# Design review: a minibinder against a DUF3168 protein

The starting design, an 85-residue minibinder, lays three strands against a DUF3168 domain-containing protein from Pseudonocardiaceae.

Target: MRTVSEAAQQIETALKTVDKLRLYQLDDDDIDPPGLVLGPPQLTWDGYGPAPTTATFLVFLVVAVDERALERLWQFVGPVAAALDTVQDAVVQSADPGAYPAGSQNLPCYSLSVEVSL

Starting binder: GGFLFEEVEVKGEIEEVKRKVLKFIKKDKELKEAYERSRKKKKGIQLWIEVSKKGRLYIMIKGKDLKKMEKLMKKVKKFAKKEFQ

The predicted pose of the binder on its target:
Amino acid sequence: MRTVSEAAQQIETALKTVDKLRLYQLDDDDIDPPGLVLGPPQLTWDGYGPAPTTATFLVFLVVAVDERALERLWQFVGPVAAALDTVQDAVVQSADPGAYPAGSQNLPCYSLSVEVSL
Amino acid sequence: GGFLFEEVEVKGEIEEVKRKVLKFIKKDKELKEAYERSRKKKKGIQLWIEVSKKGRLYIMIKGKDLKKMEKLMKKVKKFAKKEFQ
Repeated sequence: MRTVSEAAQQIETALKTVDKLRLYQLDDDDIDPPGLVLGPPQLTWDGYGPAPTTATFLVFLVVAVDERALERLWQFVGPVAAALDTVQDAVVQSADPGAYPAGSQNLPCYSLSVEVSL
Repeated sequence: GGFLFEEVEVKGEIEEVKRKVLKFIKKDKELKEAYERSRKKKKGIQLWIEVSKKGRLYIMIKGKDLKKMEKLMKKVKKFAKKEFQ
């Protein structure tokens, strides 16, 4: 059993092992892509208690805006998913293409959904 | 499926902003249903929010119907800009 905060820390620890991808905080203004951002989890209650029973974390894999953006996303998504798979009771559910707001521009990204039992 | 992630700069105390945004969400049928689907992890359009220490409202919407998701996103962003800026 673990709290949301403990699960987040375990996810962060795993993400810090991914080569060439710096982990940034959600509120960081100075992202130098490529990089990773741990986003706000979707919390689920399927029990009777006040504590959430599942957290689905968003992991943003962001890359620079350029002609190779999609190629870069494809090169990094596997290693990121592999690192996340090392976290106890964590399952990478999907990687969805999108845009990450980074100051004056939106960076191309994959948003990986990582379901964690708490 | 698709995923929308937006931020809005907001002024106000974190918990009060969150409470007001959730109150707005619960008054609109479609937003309320998306929010409840997120809490129960049910299929369909799901919506959740977070307010950061730096005064940013983050809005996340997941689902398959991008047009409907964009409509819902616009509703929350419009409310937040009107209420907190």

The binder's first strand meets a hydrophobic patch around target F60, Y100 and P101. Its second crosses target P40 and Q42, and its third reaches a target loop bearing L26, D27 and D29. All structures and binding outcomes here are computed, not measured.

## Trial 1

The replacements are Q to L at position 46, which hydrogen-bonds to target Q42, and K to Y at position 54, a loop residue touching target D27. The binder is predicted to hold on far more loosely than the starting design, which remains the current lead. No reliable pose emerges; lost polar contacts at either site could be responsible.

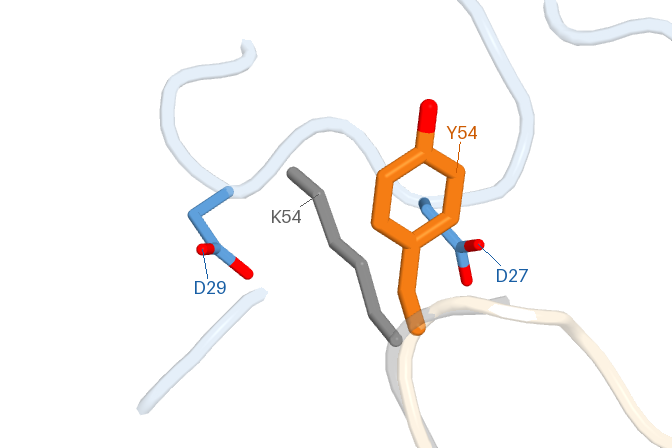
K to Y at position 54, overlaid on the earlier pose near target D27 and D29 (old side chain gray, new orange, target blue). Here and below, any dashes link polar atoms that lie close in one sampled model; the description keeps to bonds found in a majority of the models.

## Trial 2

This trial pairs F to M at position 5, on the hydrophobic patch, with W to R at position 48, against target P40, P41, Q42 and L58. The predicted effect is strongly favorable, and both enter the current lead. Methionine keeps the patch contacts, while arginine gives up target P41 and adds a hydrogen bond to target T56's backbone. Flexible side chains may fit better, though neither can be credited separately.

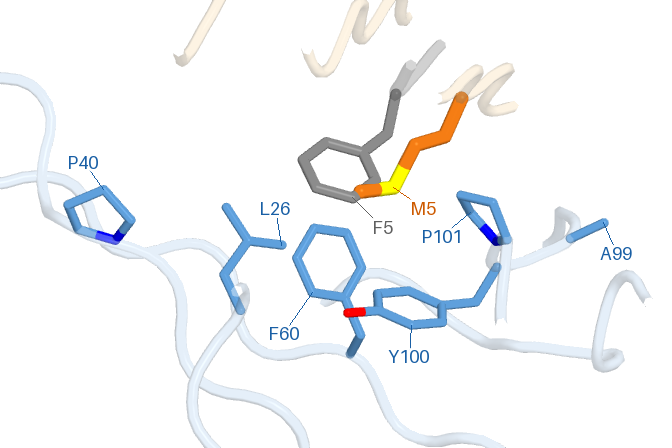
F to M at position 5, with target F60, Y100 and P101.

## Trial 3

Two third-strand residues change: R to K at position 56, salt-bridged to target D27 and D29, and K to Q at position 62, bonded to target S94 and D96. The modelled outcome is a decline. Both new side chains only graze the target, suggesting that the lost salt bridges matter at one or both sites.

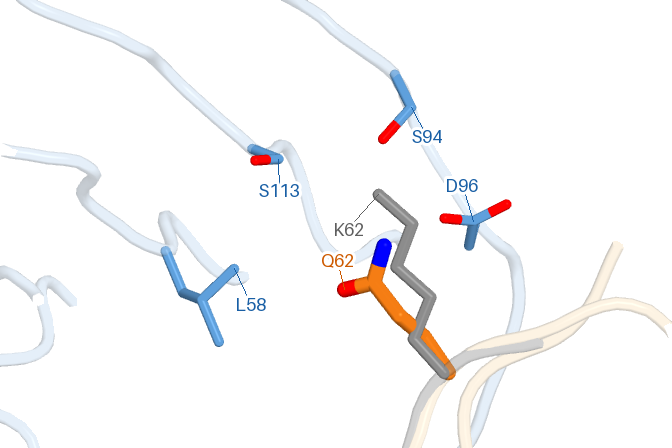
K to Q at position 62, with target S94 and D96.

## Trial 4

The replacement is F to Y at position 3, which rests against target F60, D96 and S111 and pairs with target P97's backbone. Predicted binding moves sharply downward. Tyrosine keeps all but the D96 contact, which hardly explains the drop. Its hydroxyl may be costly to bury here.

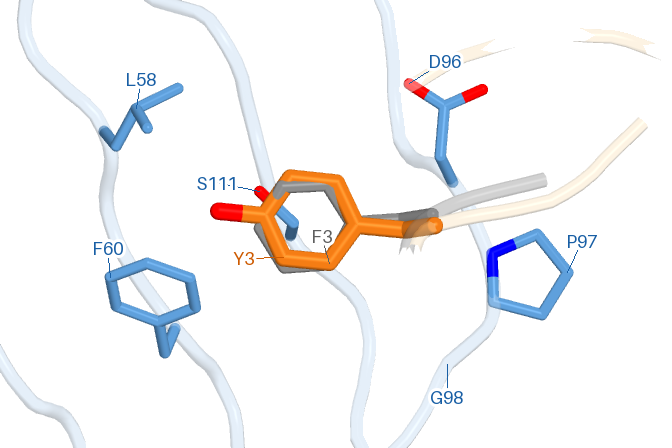
F to Y at position 3, with target F60, D96 and S111.

## Trial 5

Next is E to Q at position 50, on the second strand against target L26 and P40. The binder is expected to hold on about as tightly as the current lead, which stands. Glutamine makes the same contacts, so the negative charge appears dispensable.

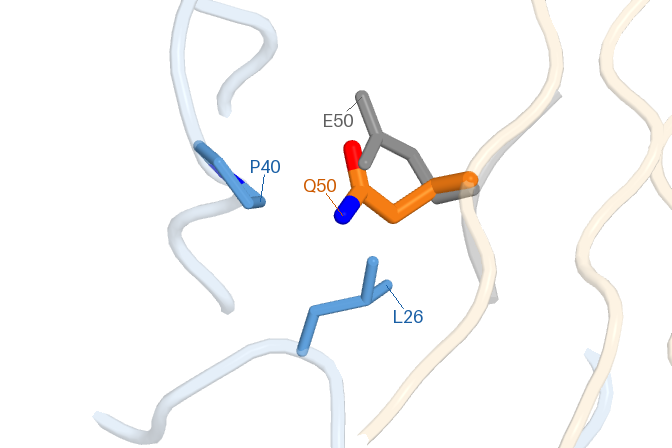
E to Q at position 50, with target L26 and P40.

## Trial 6

E to L at position 50 replaces the same glutamate beside target L26 and P40. The computed effect is neutral, and glutamate stays. Leucine touches both residues too, suggesting that hydrophobicity alone adds little.

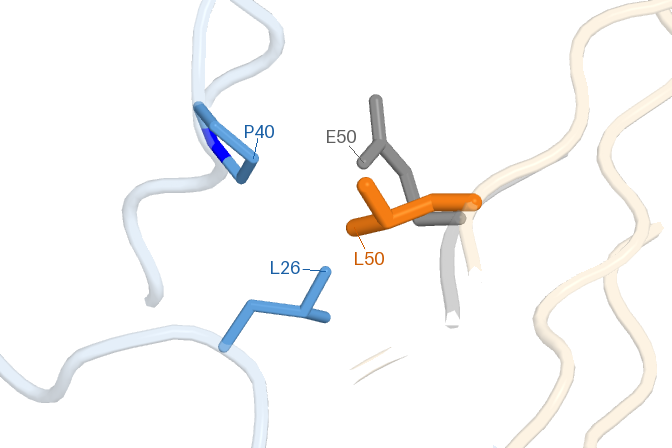
E to L at position 50, with target L26 and P40.

## Trial 7

The change is Y to L at position 58, where the third-strand tyrosine leans on target L26 and hydrogen-bonds to its backbone. The predicted outcome is a steep decline, and the binder cannot be placed reliably. Leucine lacks both the ring and the hydroxyl, either of which may help anchor the target loop.

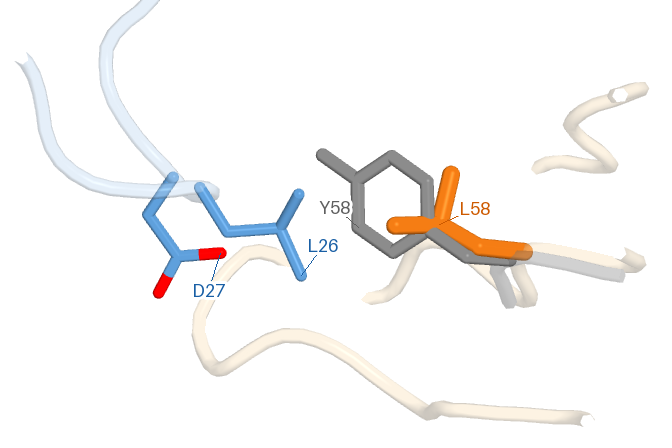
Y to L at position 58, with target L26 and D27.

## Trial 8

K to D at position 54 reverses a charge that pairs with target D29, while Y to R at position 58 replaces the ring on target L26. Modelled binding heads far downward, with no dependable pose. Aspartate may be repelled by the acidic loop, but losing the tyrosine could suffice, as trial 7 suggests.

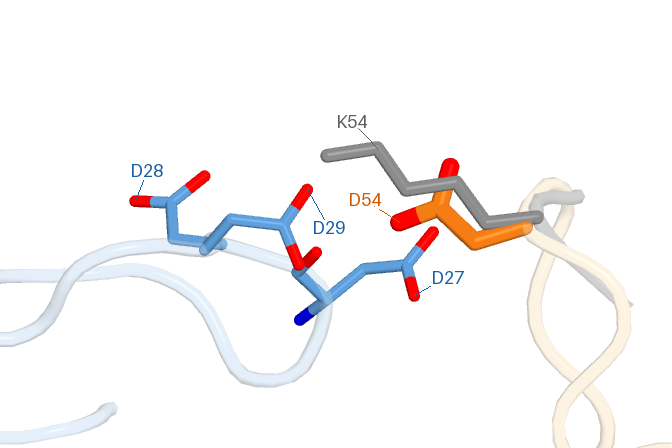
K to D at position 54, overlaid on the earlier pose near target D27, D28 and D29.

## Trial 9

E to Y at position 7 alters a first-strand residue lying against target P101. The binder is predicted to hold on more tightly and becomes the current lead. Tyrosine touches that same proline. Aromatic rings stack well on proline, so the gain plausibly comes from improving an existing contact.

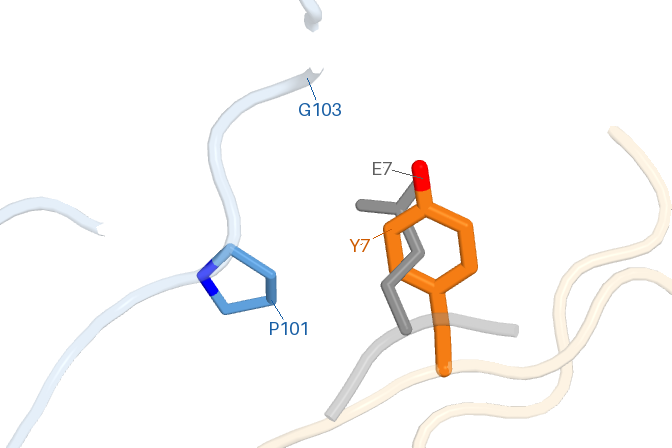
E to Y at position 7, with target P101 and G103.

## Trial 10

M to L at position 5, on the hydrophobic patch, accompanies E to D at position 50, against target P40. The expected effect is neutral, and neither is kept. Both retain their contacts, consistent with tolerance for similar side chains, although opposing effects could cancel.

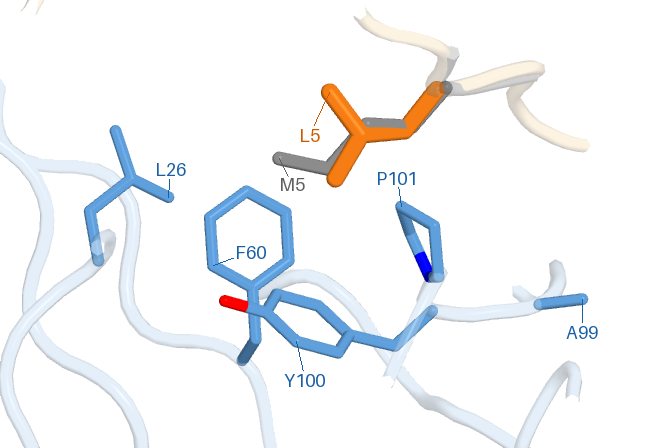
M to L at position 5, with target F60, Y100 and P101.

## Trial 11

The binder receives F to S at position 3, against target F60, D96 and S111, and R to H at position 48, which bonds to the target backbone at P40 and T56. The computed outcome is a large decline. Serine keeps only the backbone pairing with target P97, and histidine just brushes target Q42. Both are probably too short to fill their sites, but their shares of the loss are unknown.

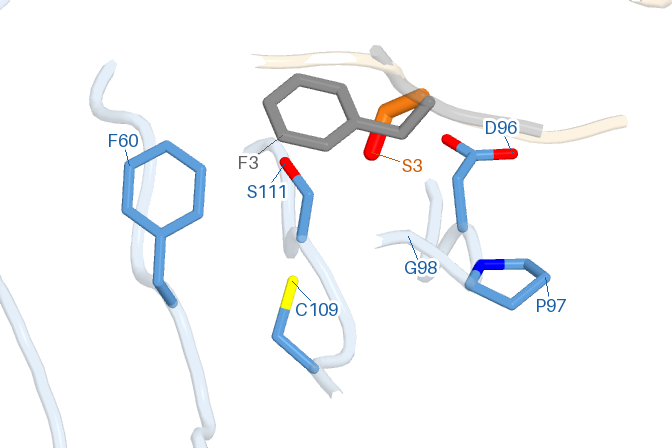
F to S at position 3, with target F60, P97 and S111.

## Trial 12

F to L at position 3 exchanges the ring on target F60, D96 and S111 for a branched side chain. Predicted binding stays about level, and phenylalanine remains. Leucine retains target F60 and the P97 backbone pairing, so a sizeable nonpolar group seems sufficient. It loses target D96 as tyrosine did, which argues against that contact explaining trial 4.

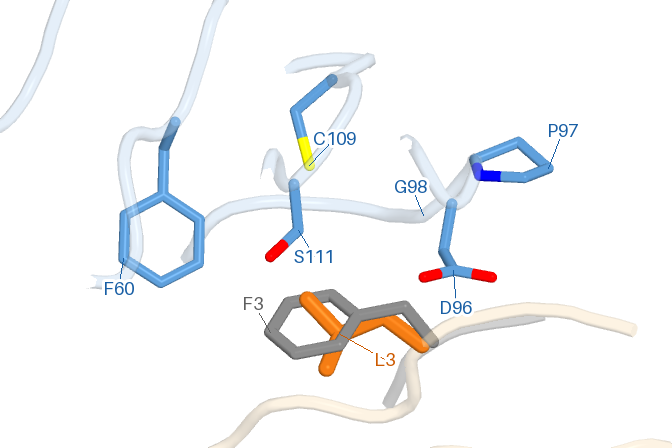
F to L at position 3, with target F60 and P97.

## Trial 13

F to N at position 3 replaces the same ring, and K to S at position 62 removes the lysine bonded to target S94 and D96. The modelled hold is looser than the current lead's. Asparagine hydrogen-bonds to the target backbone at D96 and P97 but leaves target F60, while serine scarcely reaches D96. The new bonds apparently cannot offset the combined loss of packing and salt bridge.

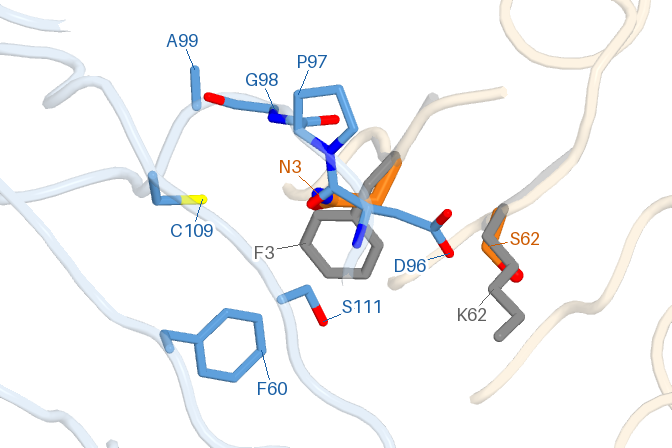
F to N at position 3 and K to S at position 62, with target F60, D96 and P97.

## Trial 14

K to S at position 41, in a loop touching target E115, joins E to L at position 50, against target P40. The predicted effect is neutral, leaving the current lead unchanged. Serine nearly loses target E115, and leucine adds target L26. Either both differences are minor or they offset each other.

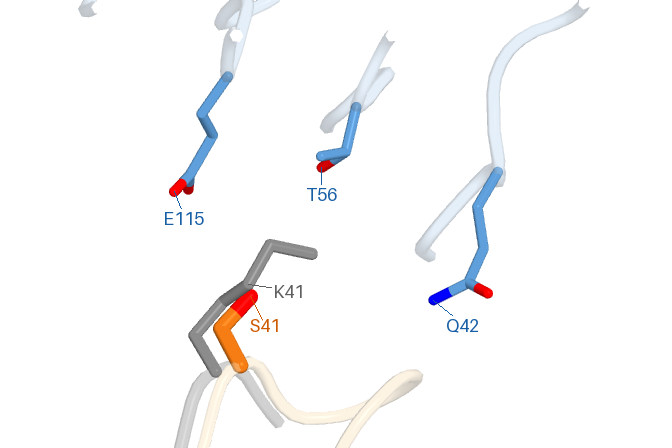
K to S at position 41, with target Q42, T56 and E115.

## Trial 15

R to H at position 56 changes the arginine bridging target D27 and D29. The expected outcome is a decline. Histidine still hydrogen-bonds to target D27 but forms neither salt bridge, probably because it is shorter and mostly uncharged.

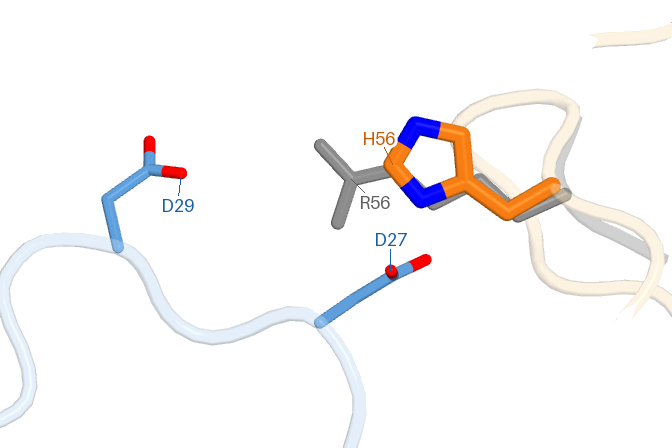
R to H at position 56, with target D27 and D29.

## Trial 16

E to W at position 50 replaces the glutamate resting on target P40. Computed binding moves upward, and tryptophan joins the current lead. It spans target L26, P40 and L58, while binder F3 leaves target F60 and packs along target P97 to A99. The broad ring likely covers surface that glutamine, leucine and aspartate cannot reach.

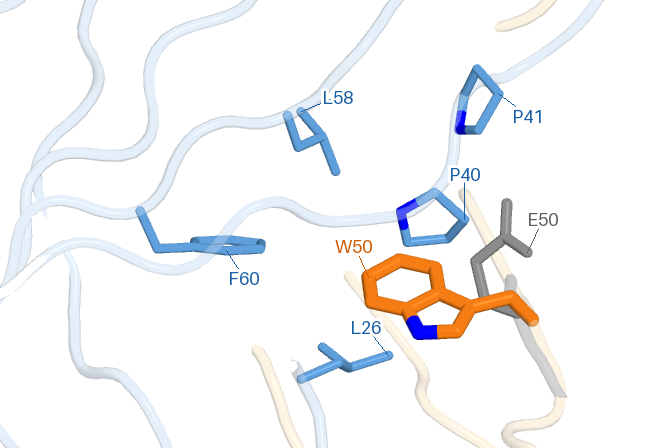
E to W at position 50, with target L26, P40 and L58.

## What this target wants

The best design comes from trial 16, carries the replacements M5, Y7, R48 and W50, and is predicted to bind far better than the start, with a confidently modelled interface.

Final binder: GGFLMEYVEVKGEIEEVKRKVLKFIKKDKELKEAYERSRKKKKGIQLRIWVSKKGRLYIMIKGKDLKKMEKLMKKVKKFAKKEFQ

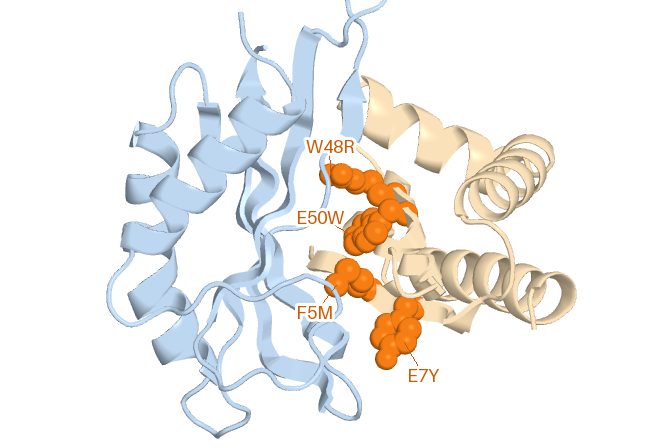
The final complex, with the target pale blue, the binder pale orange and side chains that differ from the start as orange spheres.

On the binder's first strand, the predictions favor phenylalanine or leucine at position 3, methionine or probably leucine at 5, and tyrosine at 7 against target P101. On the second, they favor tryptophan at 50 and arginine at 48, though the arginine's gain is seen only together with binder M5.

Around this core, the predictions favor keeping binder Y58 on target L26 and binder R56 at the acidic loop. Paired replacements give less direct support to binder Q46, K54 and K62, while position 41 appears tolerant. They argue against polar residues at 3, including tyrosine, against losing the tyrosine at 58, and against shortening the basic side chains that reach the target's aspartates.